The target was Cytochrome C2: MSIQRIQPNSRLSRALVYDGRVYVTGQVARNRVQDVFAQTTEVLGLIDELLEESGSDKNHILFAQIWLRNIEADFAQMNAAWEAWIEDGHVPARATVEAKLAAPDILVEIAVTAATVKE

The starting antibody Fv, with each chain numbered sequentially (H: for heavy, L: for light, no prefix for target residues), was: VH: QVQLVQSGAEVKKPGSSVKVSCKASGGTFGSRRINWVRQAPGQGLEWMGGIRLNSGTANYAQKFQGRVTITADKSTSTAYMELSSLRSEDTAVYYCARRLFQIEKQGKRTMVWGQGTTVTVSS VL: QSVLTQPPSASGTPGQRVTISCSGSSSLMASYYINWYQQLPGTAPKLLIYDDDKRPSGVPDRFSGSKSGTSASLAISGLQSEDEADYYCAAKDLSLGVWVFGGGIKLTVL

Here is the predicted structure of the unmutated complex.
């Protein structure tokens, strides 16, 4: 089996496909003047695009790791965006923790592992 | 390589419907979404909607919501776009398009477009 | 109605560098990658630039893209007569899940 690298650069690949699994690099919003609800919505849209390019979709996510800069302040609004995005019957495993993140205007980061969609 | 082949030109009367097909052939790695874009004579490109071939989930531009139905047949790798209640301003070339991931080109992205289907709406 | 705005036309002479602009709402431009499409007369569009500044295989490096703030630019250096075409910017609005095209710009090579 070979590793398929999605959008690689000198530092990372935005996604990998190996052995029927997709590994998506942690996504952060580009528009960082937005609140955490909007940043989460954008991040989930970026994940949608990468999963699509990798032969998967949001209904095949196995695990989601969520990092919040301020979990006490932002947990509820992040979950509001998440729950609006997730479809009934396709809820993945998930962990949510607090982290400083790479810059102060990054309120949320999400990485996912998914299964490829069988043809 | 990967091709998108669309159904032929159609002449329709106002108030009727048109259904355009888009068959994918060749390699299929990459995006499983087919997008529909139209272009009226002398006008720009206009996105109508798209569909994921494997799930059948479609989304639509607000302008076309309620008039357009996009479907897919996964077994034949064919997407369909149906536009109802046709008006003269729906006269356009209708394209399907698909993003591809070029793994042999270090993961670079490209797009494949169908040849276009001319739909003329006139009495 | 398009939320991406392009000037209706531009012109240049062979060998010149020309820059074609595209602007949009703060949320769309900040949140999403910009693609550029070239459309030669009577043909389907062709992807020229994706994700703001990346070229598909087969697109010459004299085509370049950039994005800053609420504006995106396509630059064409060493302008050639075959570059005469319509050029469209496009984006996906992640909050609405829709694709948006600019109105297009007709580039004339004099």
């Amino acid at each position: 089996m070979s590793i398929q690298r999605i959008q690689p650069n000198s530092r990372l690949s935005r996604a990998l496909v190996y052995d029927g699994r997709v590994y998506v690099t942690g996504q952060v919003a580009r528009n960082r003047v937005q609140d955490v609800f909007a940043q989460t919505t954008e991040v989930l849209g970026l994940i949608d695009e990468l999963l699509e390019e990798s032969g998967s979709d949001k209904n095949h996510i196995l695990f989601a790791q969520i990092w919040l800069r301020n979990i006490e302040a932002d947990f509820a609004q992040m979950n509001a965006a998440w729950e609006a995005w997730i479809e009934d019957g396709h809820v993945p495993a998930r962990a949510t923790v607090e982290a400083k993140l790479a810059a102060p205007d990054i309120l949320v980061e999400i990485a996912v592992t998914a299964a490829t969609v069988k043809e | 390589q990967v091709q998108l082949v669309q159904s032929g030109a159609e002449v329709k009367k106002p108030g009727s419907s048109v259904k355009v097909s888009c068959k994918a052939s060749g390699g299929t790695f990459g995006s499983r979404r087919i997008n529909w874009v139209r272009q009226a004579p002398g006008q720009g490109l206009e996105w109508m909607g798209g569909i994921r071939l494997n799930s059948g989930t479609a989304n639509y531009a607000q302008k076309f919501q309620g008039r357009v139905t996009i479907t897919a047949d996964k077994s034949t790798s064919t997407a369909y776009m149906e536009l109802s209640s046709l008006r003269s301003e729906d006269t356009a070339v209708y394209y399907c398009a698909r993003r591809l991931f070029q793994i042999e080109k270090q993961g670079k992205r490209t797009m494949v477009w169908g040849q276009g289907t001319t739909v003329t709406v006139s009495s | 109605q398009s939320v991406l705005t392009q000037p209706p036309s531009a012109s240049g002479t062979p060998g010149q560098r020309v820059t074609i602009s595209c602007s949009g709402s703060s949320s769309l431009m900040a949140s999403y990658y910009i693609n550029w499409y070239q459309q030669l007369p009577g043909t389907a569009p062709k992807l020229l630039i994706y994700d703001d500044d990346k070229r598909p295989s087969g697109v010459p490096d004299r085509f370049s893209g950039s994005k800053s703030g609420t504006s995106a630019s396509l630059a064409i250096s060493g302008l050639q007569s075959e570059d005469e075409a319509d050029y469209y910017c496009a984006a996906k609005d992640l909050s609405l899940g829709v694709w948006v095209f600019g109105g297009g710009i007709k580039l004339t090579v004099l």

All structures and binding effects here were predicted by computer, and none was measured.

Round 1 changed H:Arg109 to His and L:Lys92 to Asn, which by prediction left the binder holding the target far less tightly. The original residues had formed salt bridges with Glu53 and Glu49, respectively, and the variant could not be placed reliably on the target. Losing positive charge opposite those glutamates was the likely cause, though the two effects could not be separated.

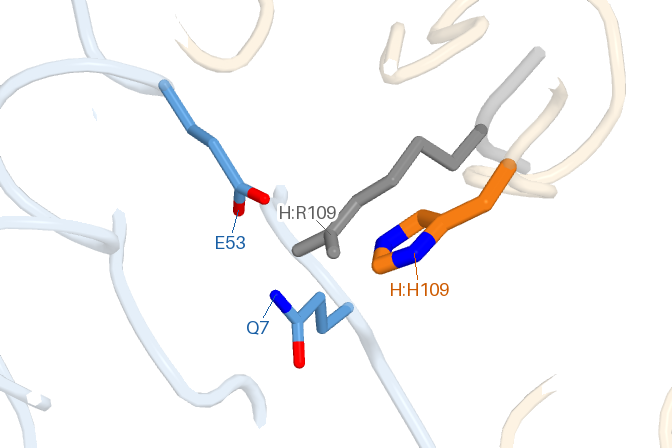
H:Arg109 to His, with the old side chain in gray, the new one in orange, and target residues Gln7 and Glu53 in blue. Here and below, any dashes link polar atoms that lie close in one sampled model; the text counts only contacts that most of the models share.

Let's talk about round 2, H:Arg33 to His. It hardly changed predicted binding, so the start remained the incumbent. The arginine had lain against Glu52 and formed a salt bridge, whereas histidine only grazed it. H:Ser31 and H:Arg99 also engaged Glu52, which perhaps made this bridge dispensable.

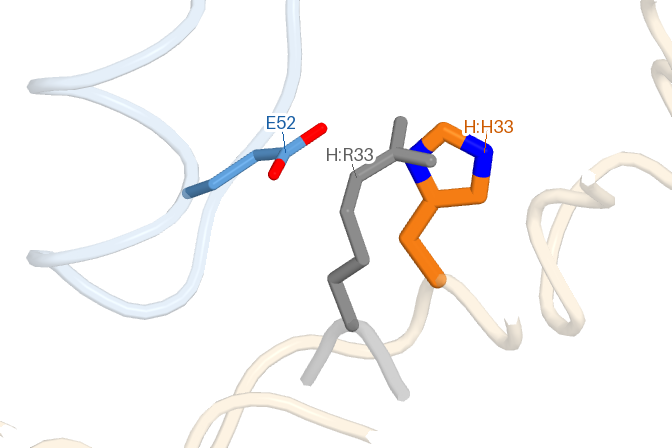
H:Arg33 to His, shown with target Glu52.

In round 3's L:Lys92 to Tyr variant, modelled recognition of the target was far poorer than in the incumbent. No dependable binding geometry emerged. Tyrosine could not replace the lysine's salt bridge to Glu49, and since this mutation came alone, it suggested that the interface relied on that charge pair.

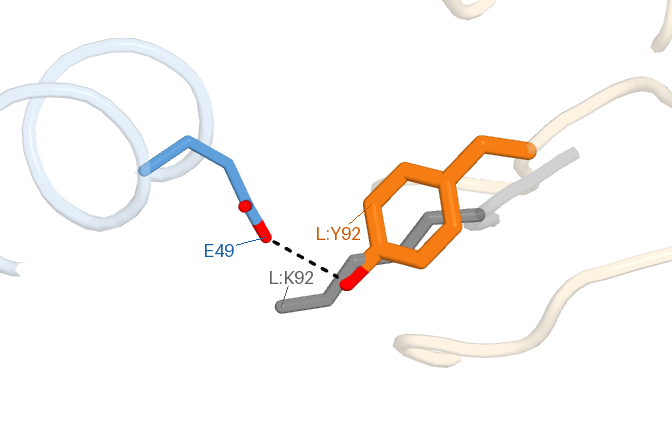
L:Lys92 to Tyr, shown with target Glu49.

Round 4 combined H:Gly107 to Ile with L:Ala30 to Leu, and the binder was predicted to hold the target more tightly. Both mutations were carried forward. Leucine rested against Asn31 as alanine had, while H:107 stayed at the fringe of the interface. The binder shifted, bringing H:Arg52 against Asp57 and letting L:Tyr32 touch Leu46 and hydrogen-bond to Glu49. Arg30 lost its salt bridge with L:Asp52 but also escaped the like charge of L:Lys67. The gain may have come from this repositioning, and neither mutation could be credited alone.

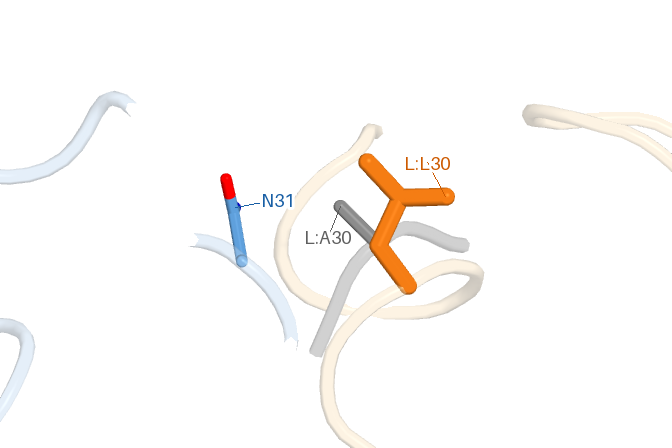
L:Ala30 to Leu, shown with target Asn31.

Next, take H:Gln106 to Asp in round 5. It left computed binding about the same and was not kept. Neither side chain made lasting contact with the target, which probably explained why an added negative charge was tolerated in CDR-H3.

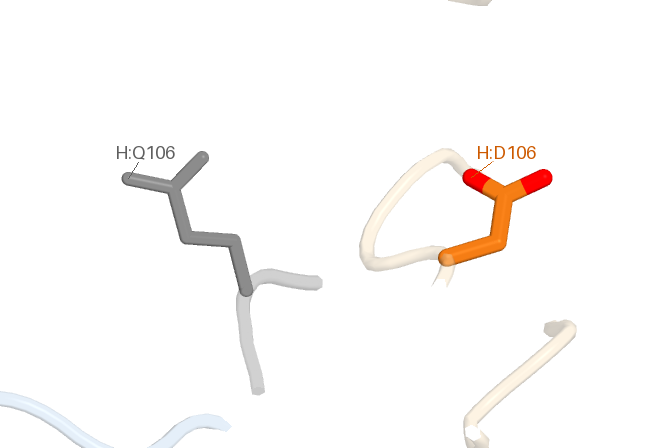
H:Gln106 to Asp, with the old binder overlaid on the new pose and no target residue near enough to draw.

With L:Lys92 to Asp in round 6, predicted recognition fell far below the incumbent's. The lysine had both leaned on Glu49 and paired with its charge, and the variant found no convincing fit. Aspartate would have put one carboxylate near another, presumably turning attraction into repulsion.

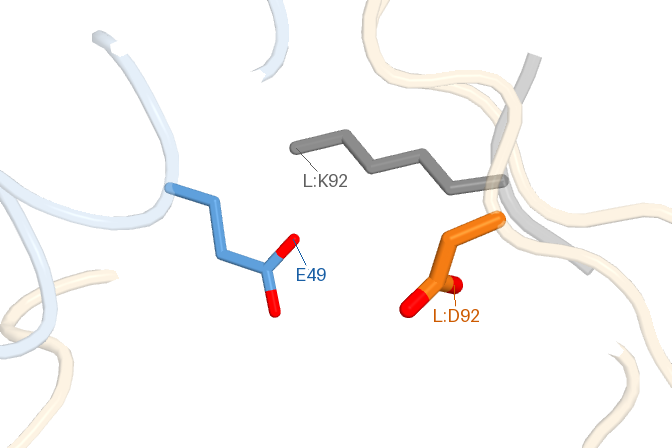
L:Lys92 to Asp, shown with target Glu49.

Round 7's L:Trp99 to His was expected to leave the target bound about as tightly, and the incumbent stayed. Tryptophan had only brushed Glu49, and histidine made no consistent contact. H:Arg52 also came away from Asp57, suggesting that neither contact contributed much.

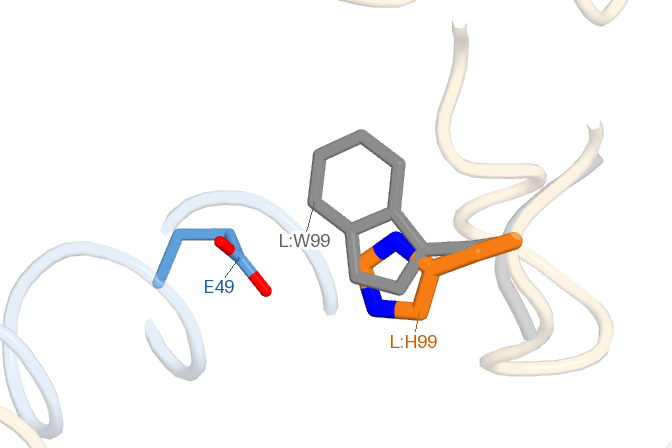
L:Trp99 to His, shown with target Glu49.

Consider round 8, H:Arg109 to Tyr with L:Ser26 to Gly. The pair hurt predicted binding badly and was dropped. The arginine's salt bridge to Glu53 vanished, along with the serine's faint contact with Asn31. As the binder moved, H:Arg99 lost its bridge to Glu52 and H:Asn54 left Val117, while L:Asp52 and L:Lys67 returned to Arg30. Losing the arginine seemed the likelier culprit, consistent with round 1, although it was never mutated alone.

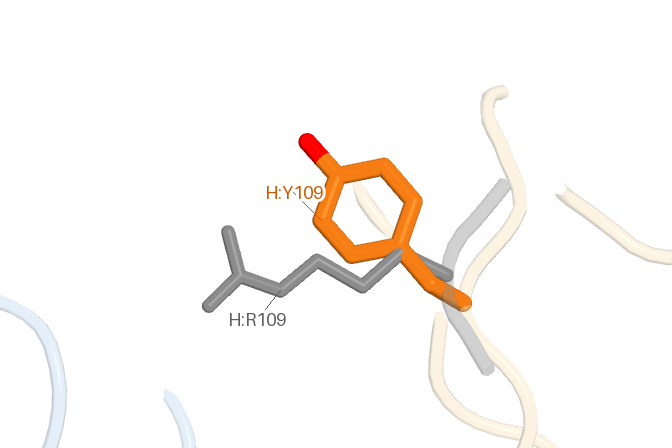
H:Arg109 to Tyr, with the old binder overlaid on the new pose and no target residue within drawing range.

In the H:Ser31 to Asn variant of round 9, computed recognition roughly equalled that of the incumbent, which was retained. Serine had hydrogen-bonded to Glu52, whereas asparagine settled against Val117. Neighboring H:Arg32 gained hydrogen bonds to the backbone of Glu52 and Glu53, which may have evened out the exchange.

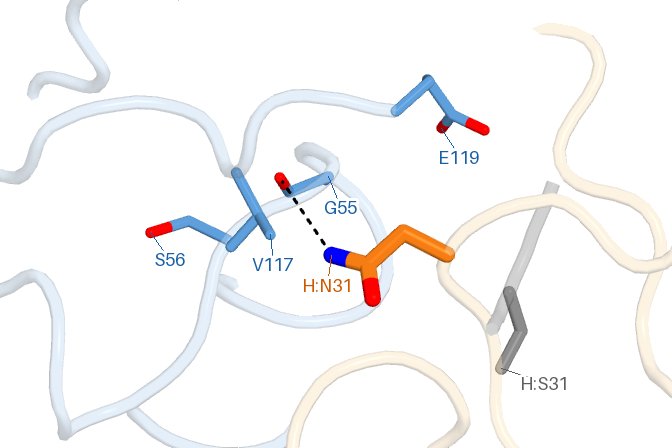
H:Ser31 to Asn, with the old binder overlaid on the new pose beside target Gly55, Ser56, Val117 and Glu119.

Round 10 changed L:Tyr32 to Asn, which by prediction tightened binding and gave a new incumbent. Tyrosine had contacted Leu46 and hydrogen-bonded to Glu49, while the smaller asparagine merely skimmed Arg30. Elsewhere, H:Arg32 gained a hydrogen bond to the Val117 backbone and L:Ser31 gained one to Asn31, though L:Tyr33 lost its own to Arg30. Removing the ring may have let the surrounding loops sit better, since the contacts at L:32 itself did not explain the gain.

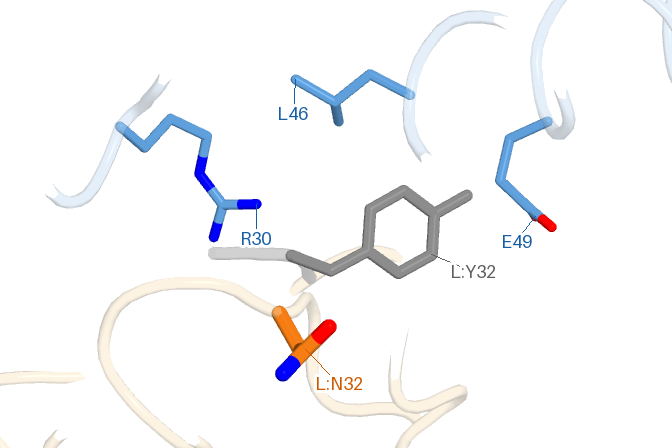
L:Tyr32 to Asn, shown with target Arg30, Leu46 and Glu49.

Let's turn to round 11, L:Lys92 to His with L:Leu94 to Tyr. These CDR-L3 mutations sharply weakened modelled binding and were discarded. The lysine had by then bridged both Glu49 and Glu52, and histidine, shorter and mostly neutral, held neither. Tyrosine kept the leucine's contacts with Gly45 and Glu49 but lost Leu46. Earlier rounds pointed to the missing lysine, though poorer hydrophobic packing could have contributed.

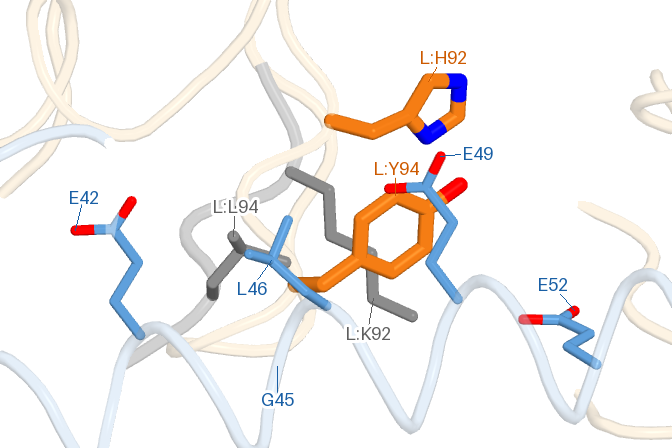
L:Lys92 to His and L:Leu94 to Tyr, shown with target Glu42, Gly45, Leu46, Glu49 and Glu52.

In round 12's variant, L:Asp52 to Arg plus L:Leu94 to Tyr, predicted recognition was much poorer than in the incumbent. Aspartate had been in marginal contact with Arg30, and leucine had covered the helix at Gly45, Leu46 and Glu49. The new arginine might have repelled Arg30, or tyrosine might have fitted the helix badly, but no trustworthy complex was available to tell.

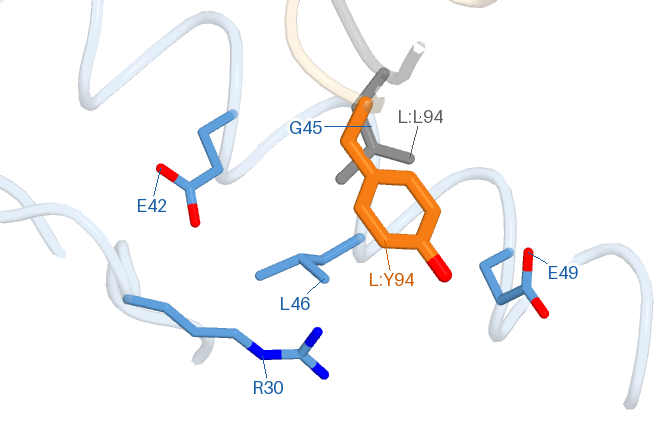
L:Leu94 to Tyr, shown with target Arg30, Glu42, Gly45, Leu46 and Glu49.

Round 13 paired H:Arg99 to His with L:Leu30 to Gln, and the binder was expected to grip far less tightly, so neither was kept. Glutamine still lay against Asn31, but histidine lost the arginine's salt bridges to Glu49 and Glu52, and L:Lys92 also let go of Glu52. Disruption of this charge network was the more plausible cause, although the pairing left it unproven.

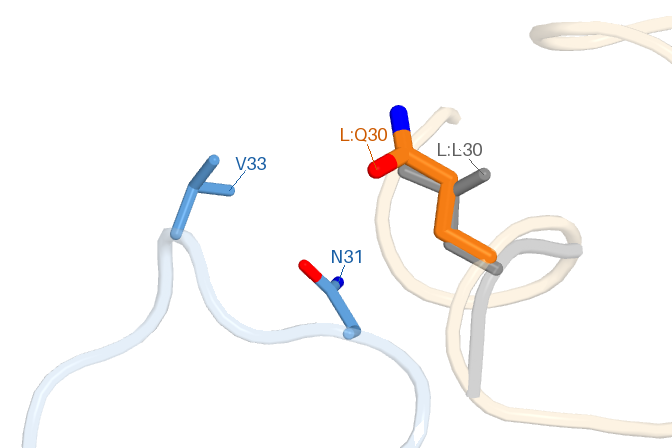
L:Leu30 to Gln, shown with target Asn31 and Val33.

Now take round 14, H:Phe101 to Pro with L:Tyr33 to Asn. The pair helped predicted binding and was kept. Proline retained the phenylalanine's contact with Glu53 but not Glu52, and asparagine scarcely reached Arg30, where tyrosine had rested. The binder shifted, pulling H:Arg32 off Val117 and setting H:Phe29 against Gln4, Ile6 and Val17. That new, largely hydrophobic contact may have outweighed the losses, but neither mutation was tested separately.

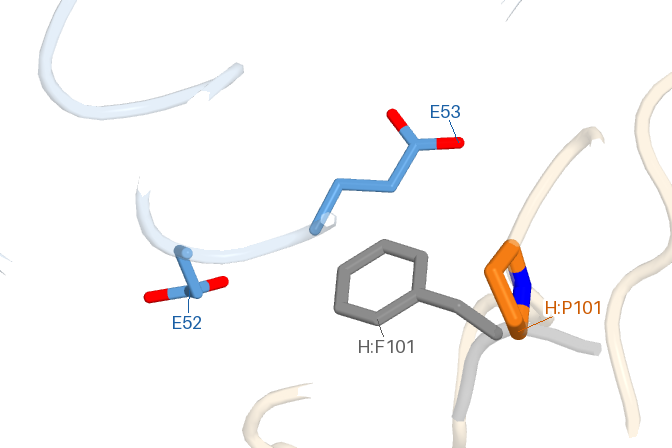
H:Phe101 to Pro, shown with target Glu52 and Glu53.

The round 14 design ranked best overall, far above the start in predicted binding, and its interface was modelled with confidence. It carried H:Phe101 to Pro, H:Gly107 to Ile, L:Ala30 to Leu, L:Tyr32 to Asn and L:Tyr33 to Asn.

Its sequence was: VH: QVQLVQSGAEVKKPGSSVKVSCKASGGTFGSRRINWVRQAPGQGLEWMGGIRLNSGTANYAQKFQGRVTITADKSTSTAYMELSSLRSEDTAVYYCARRLPQIEKQIKRTMVWGQGTTVTVSS VL: QSVLTQPPSASGTPGQRVTISCSGSSSLMLSNNINWYQQLPGTAPKLLIYDDDKRPSGVPDRFSGSKSGTSASLAISGLQSEDEADYYCAAKDLSLGVWVFGGGIKLTVL

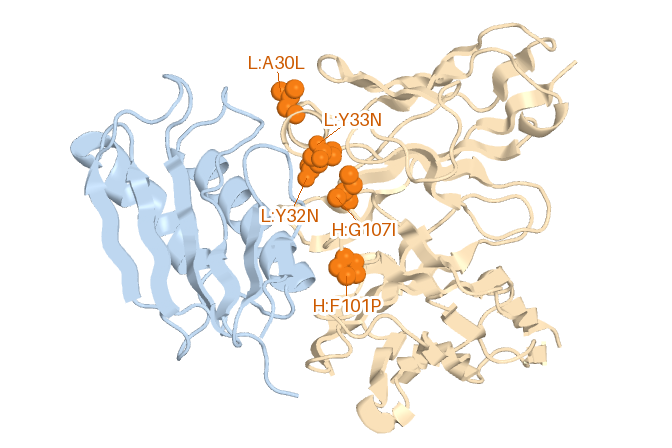
The whole final complex, with the target in pale blue, the binder in pale orange and side chains that differ from the start as orange spheres.

Above all, the predictions favored long, positively charged side chains facing the target's acidic helix at Glu49, Glu52 and Glu53. The evidence was clearest for lysine at L:92, while the arginines at H:99 and H:109 were supported only by paired mutations. H:Arg33 and H:Arg52 also bridged to Glu52 in the best design, though the former had appeared replaceable earlier.

Around those charges, the favored design placed leucine at L:94 over Gly45 and Leu46, hydrophobic H:Phe29 and H:Ile103 on the strand at Ile6, and hydrogen-bonding serines at H:31 and L:31. Smaller residues were preferred to aromatics at L:32 and, jointly, at L:33 and H:101. The changes to avoid were neutral or acidic replacements for L:Lys92 and, less certainly, removing H:Arg99 or H:Arg109 or putting tyrosine at L:94.